The target is a type I restriction enzyme HsdR N-terminal domain-containing protein from an unclassified Campylobacter.

Target sequence: MSNKTLNCPIRGELKVKEKAKDDLTFTEEYRRIECVKELLNLGYPKERFDFEKIVWDNLGNSGRNNIRADIVIYDDDKKEKIFLIAEIKRDDVNKKNETIETQLKPPLIKNKATYGIYYDGVENVFLDVGGGLRTRISFCKISKV

Starting minibinder: MLTPEEKAARRAEVERVAEAYQRVYARQLRRAMKKSGGSAEEYREKLRASRREVERIAEEYLA

This is the structural model for those sequences.
């Protein structure tokens, strides 16, 4: 059993590796933590983060068809309204657009979120949902309550 | 305020996303039916229910 761990500024110590089995590529968890650090550095309050949140719960009890967001940031401390959704992936150019269209944009629409991020640490995509699901926007700080 | 052109573009984008989501859902549901042995009628009902829900969400967003 490996003792290698990663430290998330919000979730603390995680029992996951930095590199995949090939020792060359970063793990998805490593990329997720880097995205968390970037968002914190932009000023998003750590108290408004949530992880592995179900952001689209399809009808019925299957659970297999839910969309689970890697990172969400809420609009305020009440955690009732999602402001930003981030999806973390390893770099896969051929599937990047499909992932954005089928896994990121639908929950952005359902939750009326303001911003979306597709984050792979190589070519990140930023969406302004209020502007018609366009790419490339600066992050905006949310007001503290 | 959105212009008429911006509203039309927003609707077209939302409808495209809704259709893409539903296509992926249908594919996933067929795989689940194959593994679980669920009835064809049950899966058709779930597909129709999902389409209604997806359409409701899209219209609520565009409202």
């Amino acid at each position: 059993m490996s003792n290698k761990t990663l430290n998330c500024p919000i979730r603390g110590e995680l029992k996951v590796k930095e590199k995949a089995k090939d020792d060359l590529t970063f793990t998805e968890e490593y990329r997720r933590i880097e995205c968390v650090k970037e968002l914190l550095n932009l000023g998003y309050p750590k108290e408004r983060f949530d992880f592995e949140k179900i952001v689209w719960d399809n009808l019925g009890n299957s659970g297999r068809n839910n969309i689970r967001a890697d990172i969400v940031i809420y609009d305020d401390d009440k955690k009732e309204k999602i402001f930003l959704i981030a999806e973390i992936k390893r770099d896969d150019v051929n599937k990047k657009n499909e992932t954005i269209e089928t896994q990121l944009k639908p929950p952005l629409i359902k939750n009326k979120a303001t911003y979306g991020i597709y984050y792979d640490g190589v070519e990140n995509v930023f969406l302004d949902v209020g502007g018609g699901l366009r790419t490339r926007i600066s992050f905006c700080k949310i007001s503290k309550v | 305020m959105l212009t008429p052109e911006e509203k039309a573009a927003r609707r077209a984008e939302v409808e495209r996303v809704a259709e893409a989501y539903q296509r992926v859902y249908a594919r996933q549901l067929r795989r689940a039916m194959k593994k679980s042995g669920g009835s064809a009628e049950e899966y058709r009902e779930k597909l129709r229910a999902s389409r209604r829900e997806v359409e409701r969400i899209a219209e609520e967003y565009l409202a």

All structures and binding outcomes here are computed predictions, not measurements.

## I57V

Binder I57, on helix 2, packs against the target's W56 and K110. With valine there, the mutant is expected to be a stronger binder and becomes the running best. V57 keeps both partners and adds target I109. Binder E53 gains a salt bridge to K110, while binder Y21 loses its hydrogen bond to W56. The smaller side chain may let the helix settle closer.

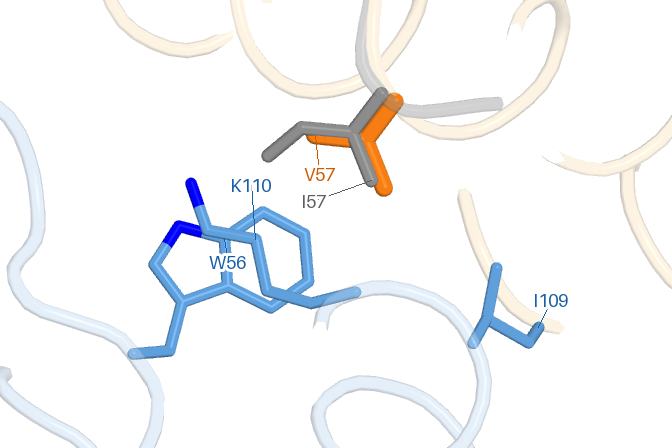
I57V beside target W56, I109 and K110, with the old side chain gray, the new one orange and target residues blue. The close-ups each come from a single predicted structure, whose polar contacts are dashed; the description keeps to bonds found in a majority of the models.

## R16A/A32D

On helix 1, R16 forms a salt bridge with target E101 but lies near the like-charged K105, and A32 grazes target R64. The calculation favors this mutant, and both swaps carry forward. A16 has no steady contact, while D32 brushes target N61, R64 and N65. Relieving repulsion from K105 or placing an acid near R64 could each help.

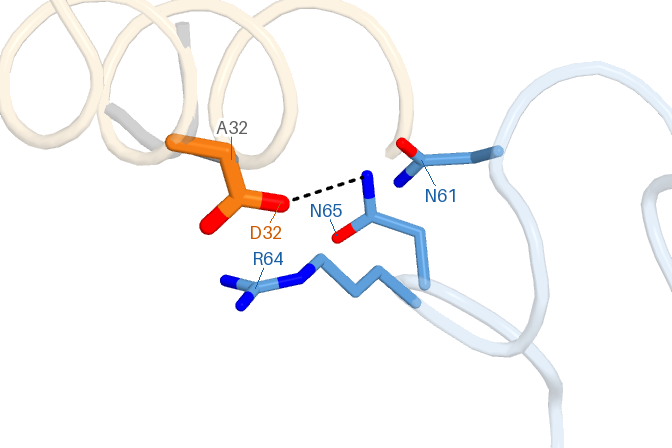
A32D with target N61, R64 and N65.

## S50I

S50, on helix 2, hydrogen-bonds to target N58. The mutant is less likely to bind, by the model, so serine stays. I50 only skims N58 and L59, and binder Y25 loses its packing on N58, though binder E53 gains some on W56. In this setting, isoleucine seems to give up a polar contact for little return.

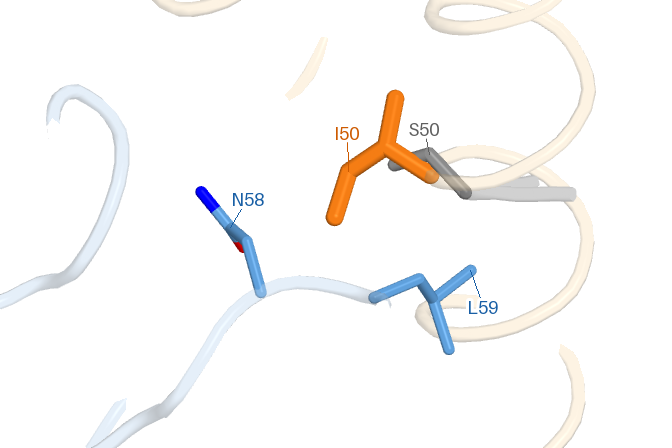
S50I with target N58 and L59.

## D32E

Binder D32 lightly touches target N61, R64 and N65. Lengthening it to glutamate leaves predicted binding about the same, and D32 is retained. E32 still grazes R64 and N65, suggesting that either acid suits this loose edge.

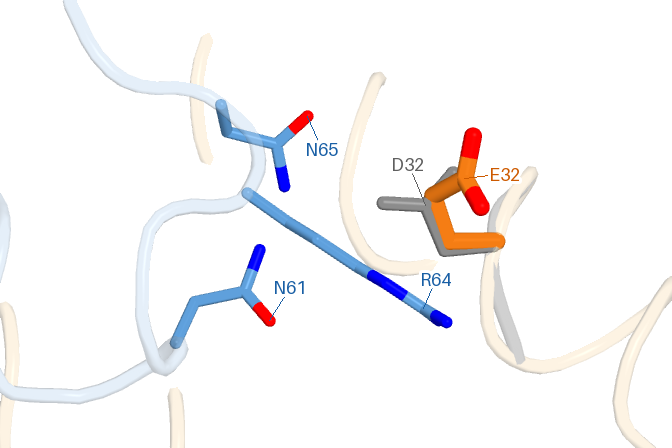
D32E with target N61, R64 and N65.

## V14E

V14, on helix 1, packs against target I109. This mutant is expected to be a much weaker binder and is dropped. The model cannot place it with confidence, plausibly because a charged group is a poor partner for isoleucine's hydrocarbon side chain.

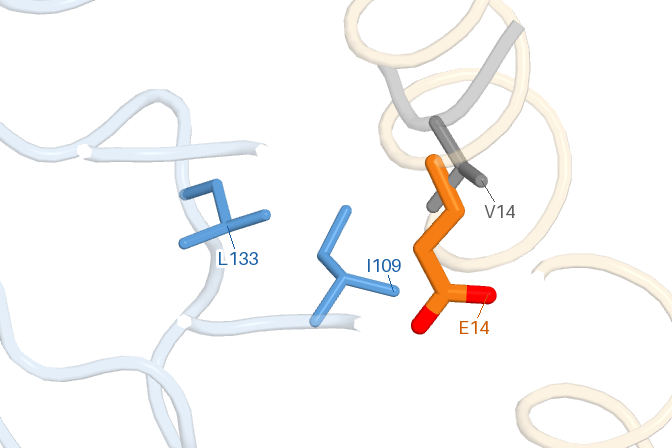
V14E with target I109 and L133.

## L29N/E60K

L29 on helix 1 skims target N61 and N65, and E60 on helix 2 skims target K112. The calculation strongly disfavors the pair, and neither is kept. No reliable bound arrangement emerges, and such faint original contacts explain little. K60 might repel K112, or asparagine might weaken helix 1.

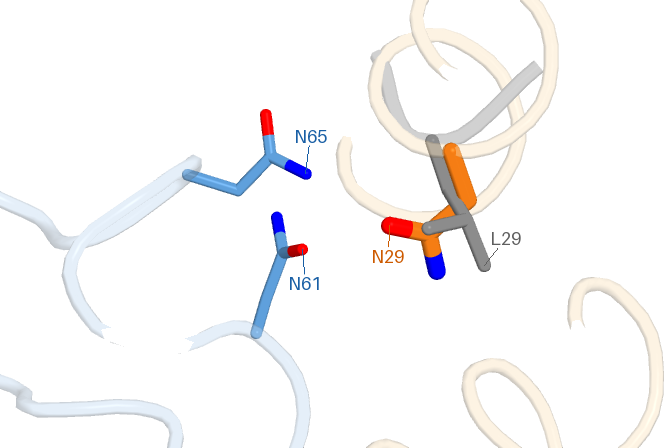
L29N, laid onto the earlier design's pose, with target N61 and N65.

## E13Q

In the running best, helix 1's E13 hydrogen-bonds to the backbone of target L133, packs on L133 and R134, and forms a salt bridge with R134. The mutant is far less likely to bind, by the model, and is discarded. Q13 merely brushes G132 and L133. Glutamine has nearly the same shape, so the lost charge is the likely cause.

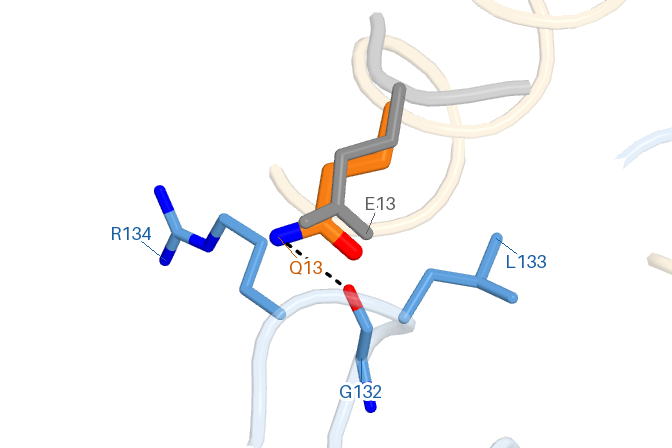
E13Q with target G132, L133 and R134.

## Y25I/L29P/E60P

Binder Y25 packs on target N58 and N65, while L29 grazes N61 and N65 and E60 grazes K112. A much weaker binder is expected, and the running best stands. The mutant has no dependable docked position. A proline in each helix probably disrupts backbone hydrogen bonding, which obscures any effect of losing the tyrosine.

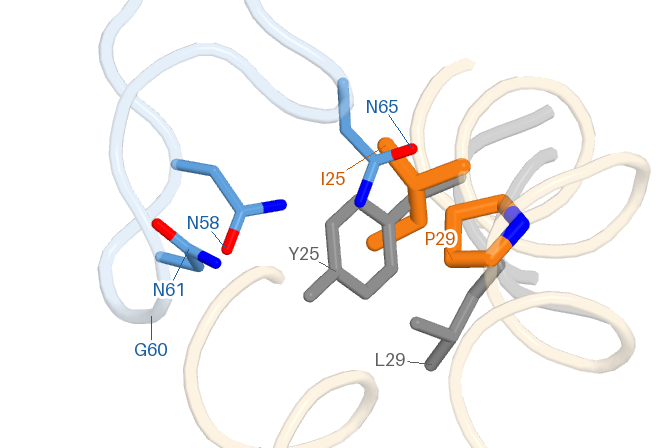
Y25I and L29P with target N58, G60, N61 and N65.

## E13M

This swap puts methionine in place of the binder glutamate that holds the target's L133 backbone and R134 side chain. It is heavily disfavored by the calculation, so E13 remains. The placement of the binder becomes uncertain. As with glutamine, length without a negative charge appears insufficient.

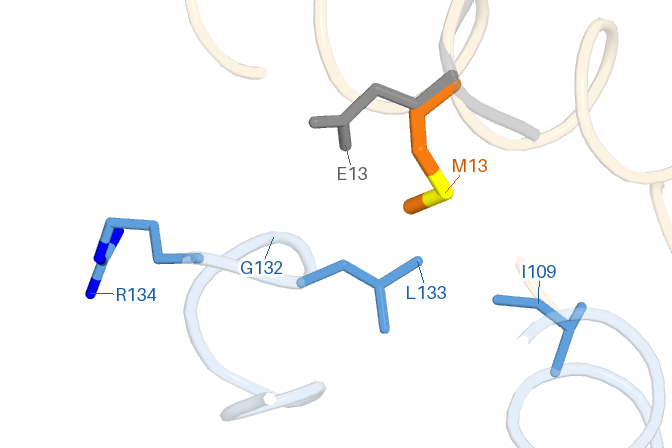
E13M with target I109, G132, L133 and R134.

## V17L/Q28L/E53L

Binder V17 sits against target K105, P106 and I109, Q28 packs on N65, and E53 forms a salt bridge with K110. By the model, the triple mutant is much less likely to bind, and it is set aside. No trustworthy complex is predicted. Crowding at position 17 and the loss of polar partners for N65 and K110 are all possible causes.

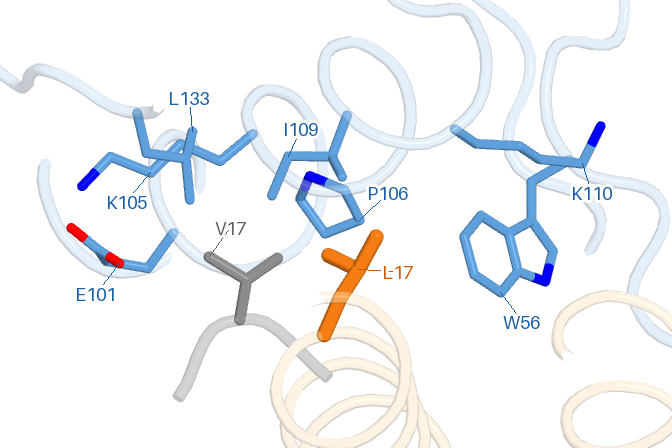
V17L with target W56, E101, K105, P106, I109, K110 and L133.

## Y61F

Binder Y61, near the end of helix 2, packs on target I109 and V129. The calculation has no real preference between tyrosine and phenylalanine, so Y61 stays. F61 keeps both contacts, implying that the ring does the work and the hydroxyl is dispensable.

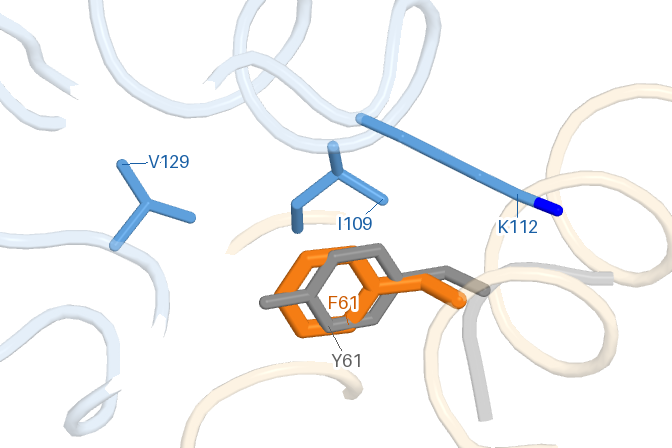
Y61F with target I109, K112 and V129.

## V24E

V24, on helix 1, rests against target T102. The mutant is expected to be a stronger binder and takes over as the running best. E24 still packs on T102, and binder Y21 regains its hydrogen bond to W56. Glutamate may suit this polar surface or stabilize the helix, but it also lies near the like-charged E98, so the contacts only partly explain the gain.

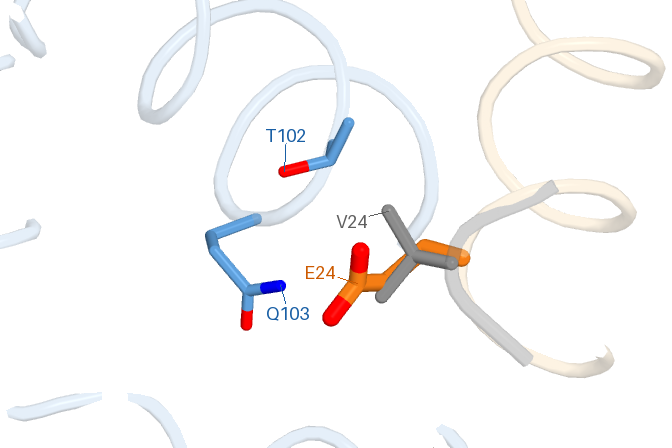
V24E with target T102 and Q103.

## Y21M/K46E/S50I

Y21, on helix 1, hydrogen-bonds to target W56 and N58 and packs on W56, I67 and P106. On helix 2, K46 grazes target G60 and N61, and S50 hydrogen-bonds to N58. Together the swaps are favored by the calculation, and all three carry forward.

M21 packs on W56, L59 and P106. E46 lies along target G60 to S62, hydrogen-bonding to the backbone of N61 and S62 and to the S62 and N65 side chains. I50 now packs on L59 and N65, and binder Y25 bonds to the N65 backbone. Losses include binder E53's salt bridge to K110 and E24's packing on T102. S50I alone was disfavored, so its value probably depends on its neighbors, which may seat the target loop differently.

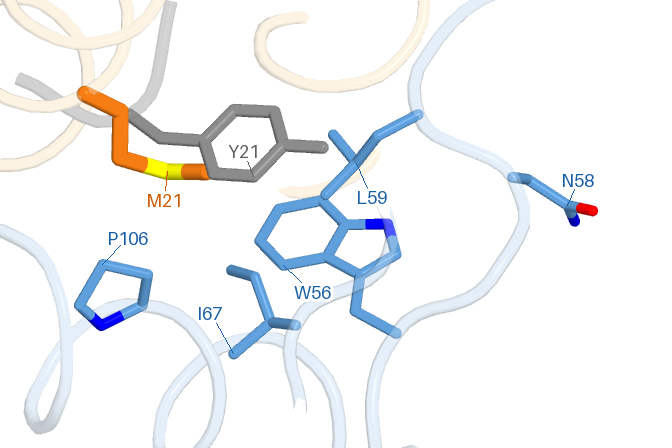
Y21M with target W56, N58, L59, I67 and P106.

## E46T/V57D/Y61W

Binder E46 holds the target loop through hydrogen bonds to N61, S62 and N65. V57 packs on target W56, I109 and K110, and Y61 on I109 and K112. This mutant is far less likely to bind, by the model, and is not kept.

T46 only skims G60 and N61. D57 gains a hydrogen bond to W56 and a salt bridge to K110, and W61 shifts to V129, G132 and L133. Both leave I109, as does binder V17. The new polar contacts apparently cannot make up for releasing the loop and uncovering I109.

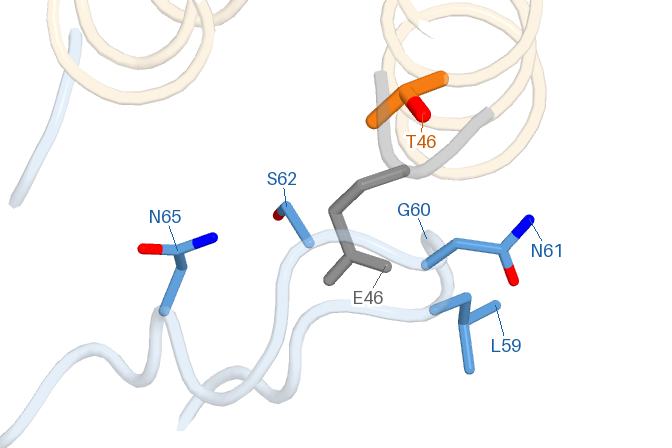
E46T with target L59, G60, N61, S62 and N65.

## Q22E/A49L/R51M

Binder Q22 and R51 have no steady target contact, while A49 on helix 2 packs on target G60. A stronger binder is expected, and the mutant becomes the running best. E22 and M51 also lack steady contacts, and L49 just brushes G60 and N61. Binder E24 regains T102, while M21 loses L59 and E46 loosens on S62. These contacts do not explain the gain, though a more negative binder may suit the target's many basic residues.

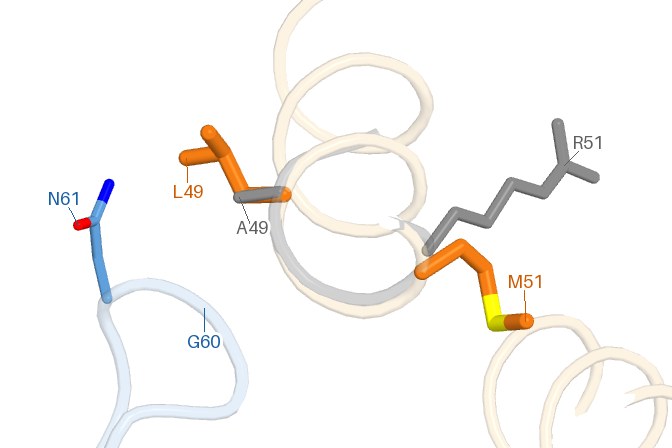
A49L and R51M with target G60 and N61.

## M21I/Y61I

Binder M21 packs on target W56 and P106, and Y61 on I109. The calculation strongly disfavors the two isoleucines, and neither is adopted. The model finds no convincing fit. Shorter, β-branched side chains may fail to reach surfaces that methionine and tyrosine cover.

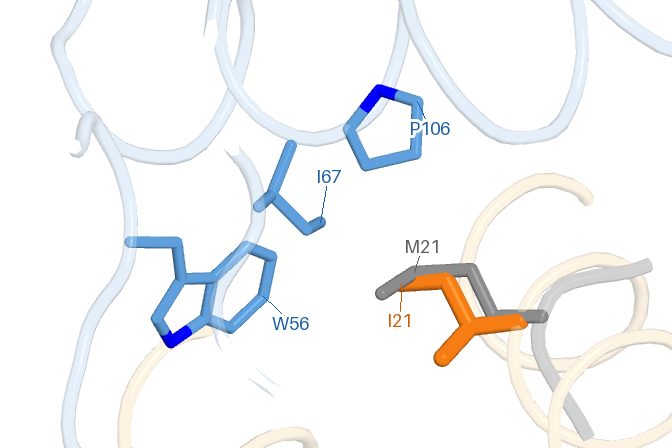
M21I with target W56, I67 and P106.

## What the target wants

The best design overall carries R16A/Y21M/Q22E/V24E/A32D/K46E/A49L/S50I/R51M/I57V. It is expected to be a much stronger binder than the start, with a confidently predicted interface.

Final sequence: MLTPEEKAARRAEVEAVAEAMEREYARQLRRDMKKSGGSAEEYREELRLIMREVERVAEEYLA

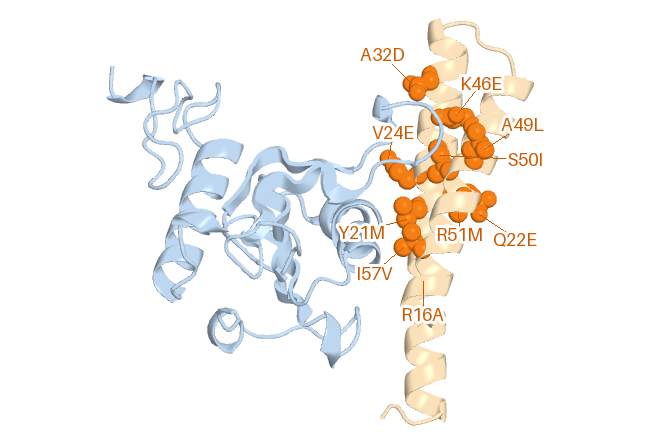
The final complex, with the target pale blue, the binder pale orange and side chains that differ from the start as orange spheres.

The predictions favor nonpolar cover for target W56, P106 and I109, supplied by binder V14, V17, M21, V54, V57 and Y61. Valine is preferred to isoleucine at 57, and either tyrosine or phenylalanine serves at 61.

Around that core, they favor acids. Binder E13 sits at target L133 and R134, E46 hydrogen-bonds to target N61, S62 and N65, D32 pairs with R64, and E24 rests on T102. Binder Y25 and I50 also hold N65, and R27 pairs with target E98. Support for E46, M21 and I50 comes only from their combination.

The calculations argue against placing a charge at 14 or removing it at 13. Less certainly, since the swaps came in groups, they discourage helix prolines, aspartate at 57, a shorter side chain at 46, and isoleucines at 21 and 61.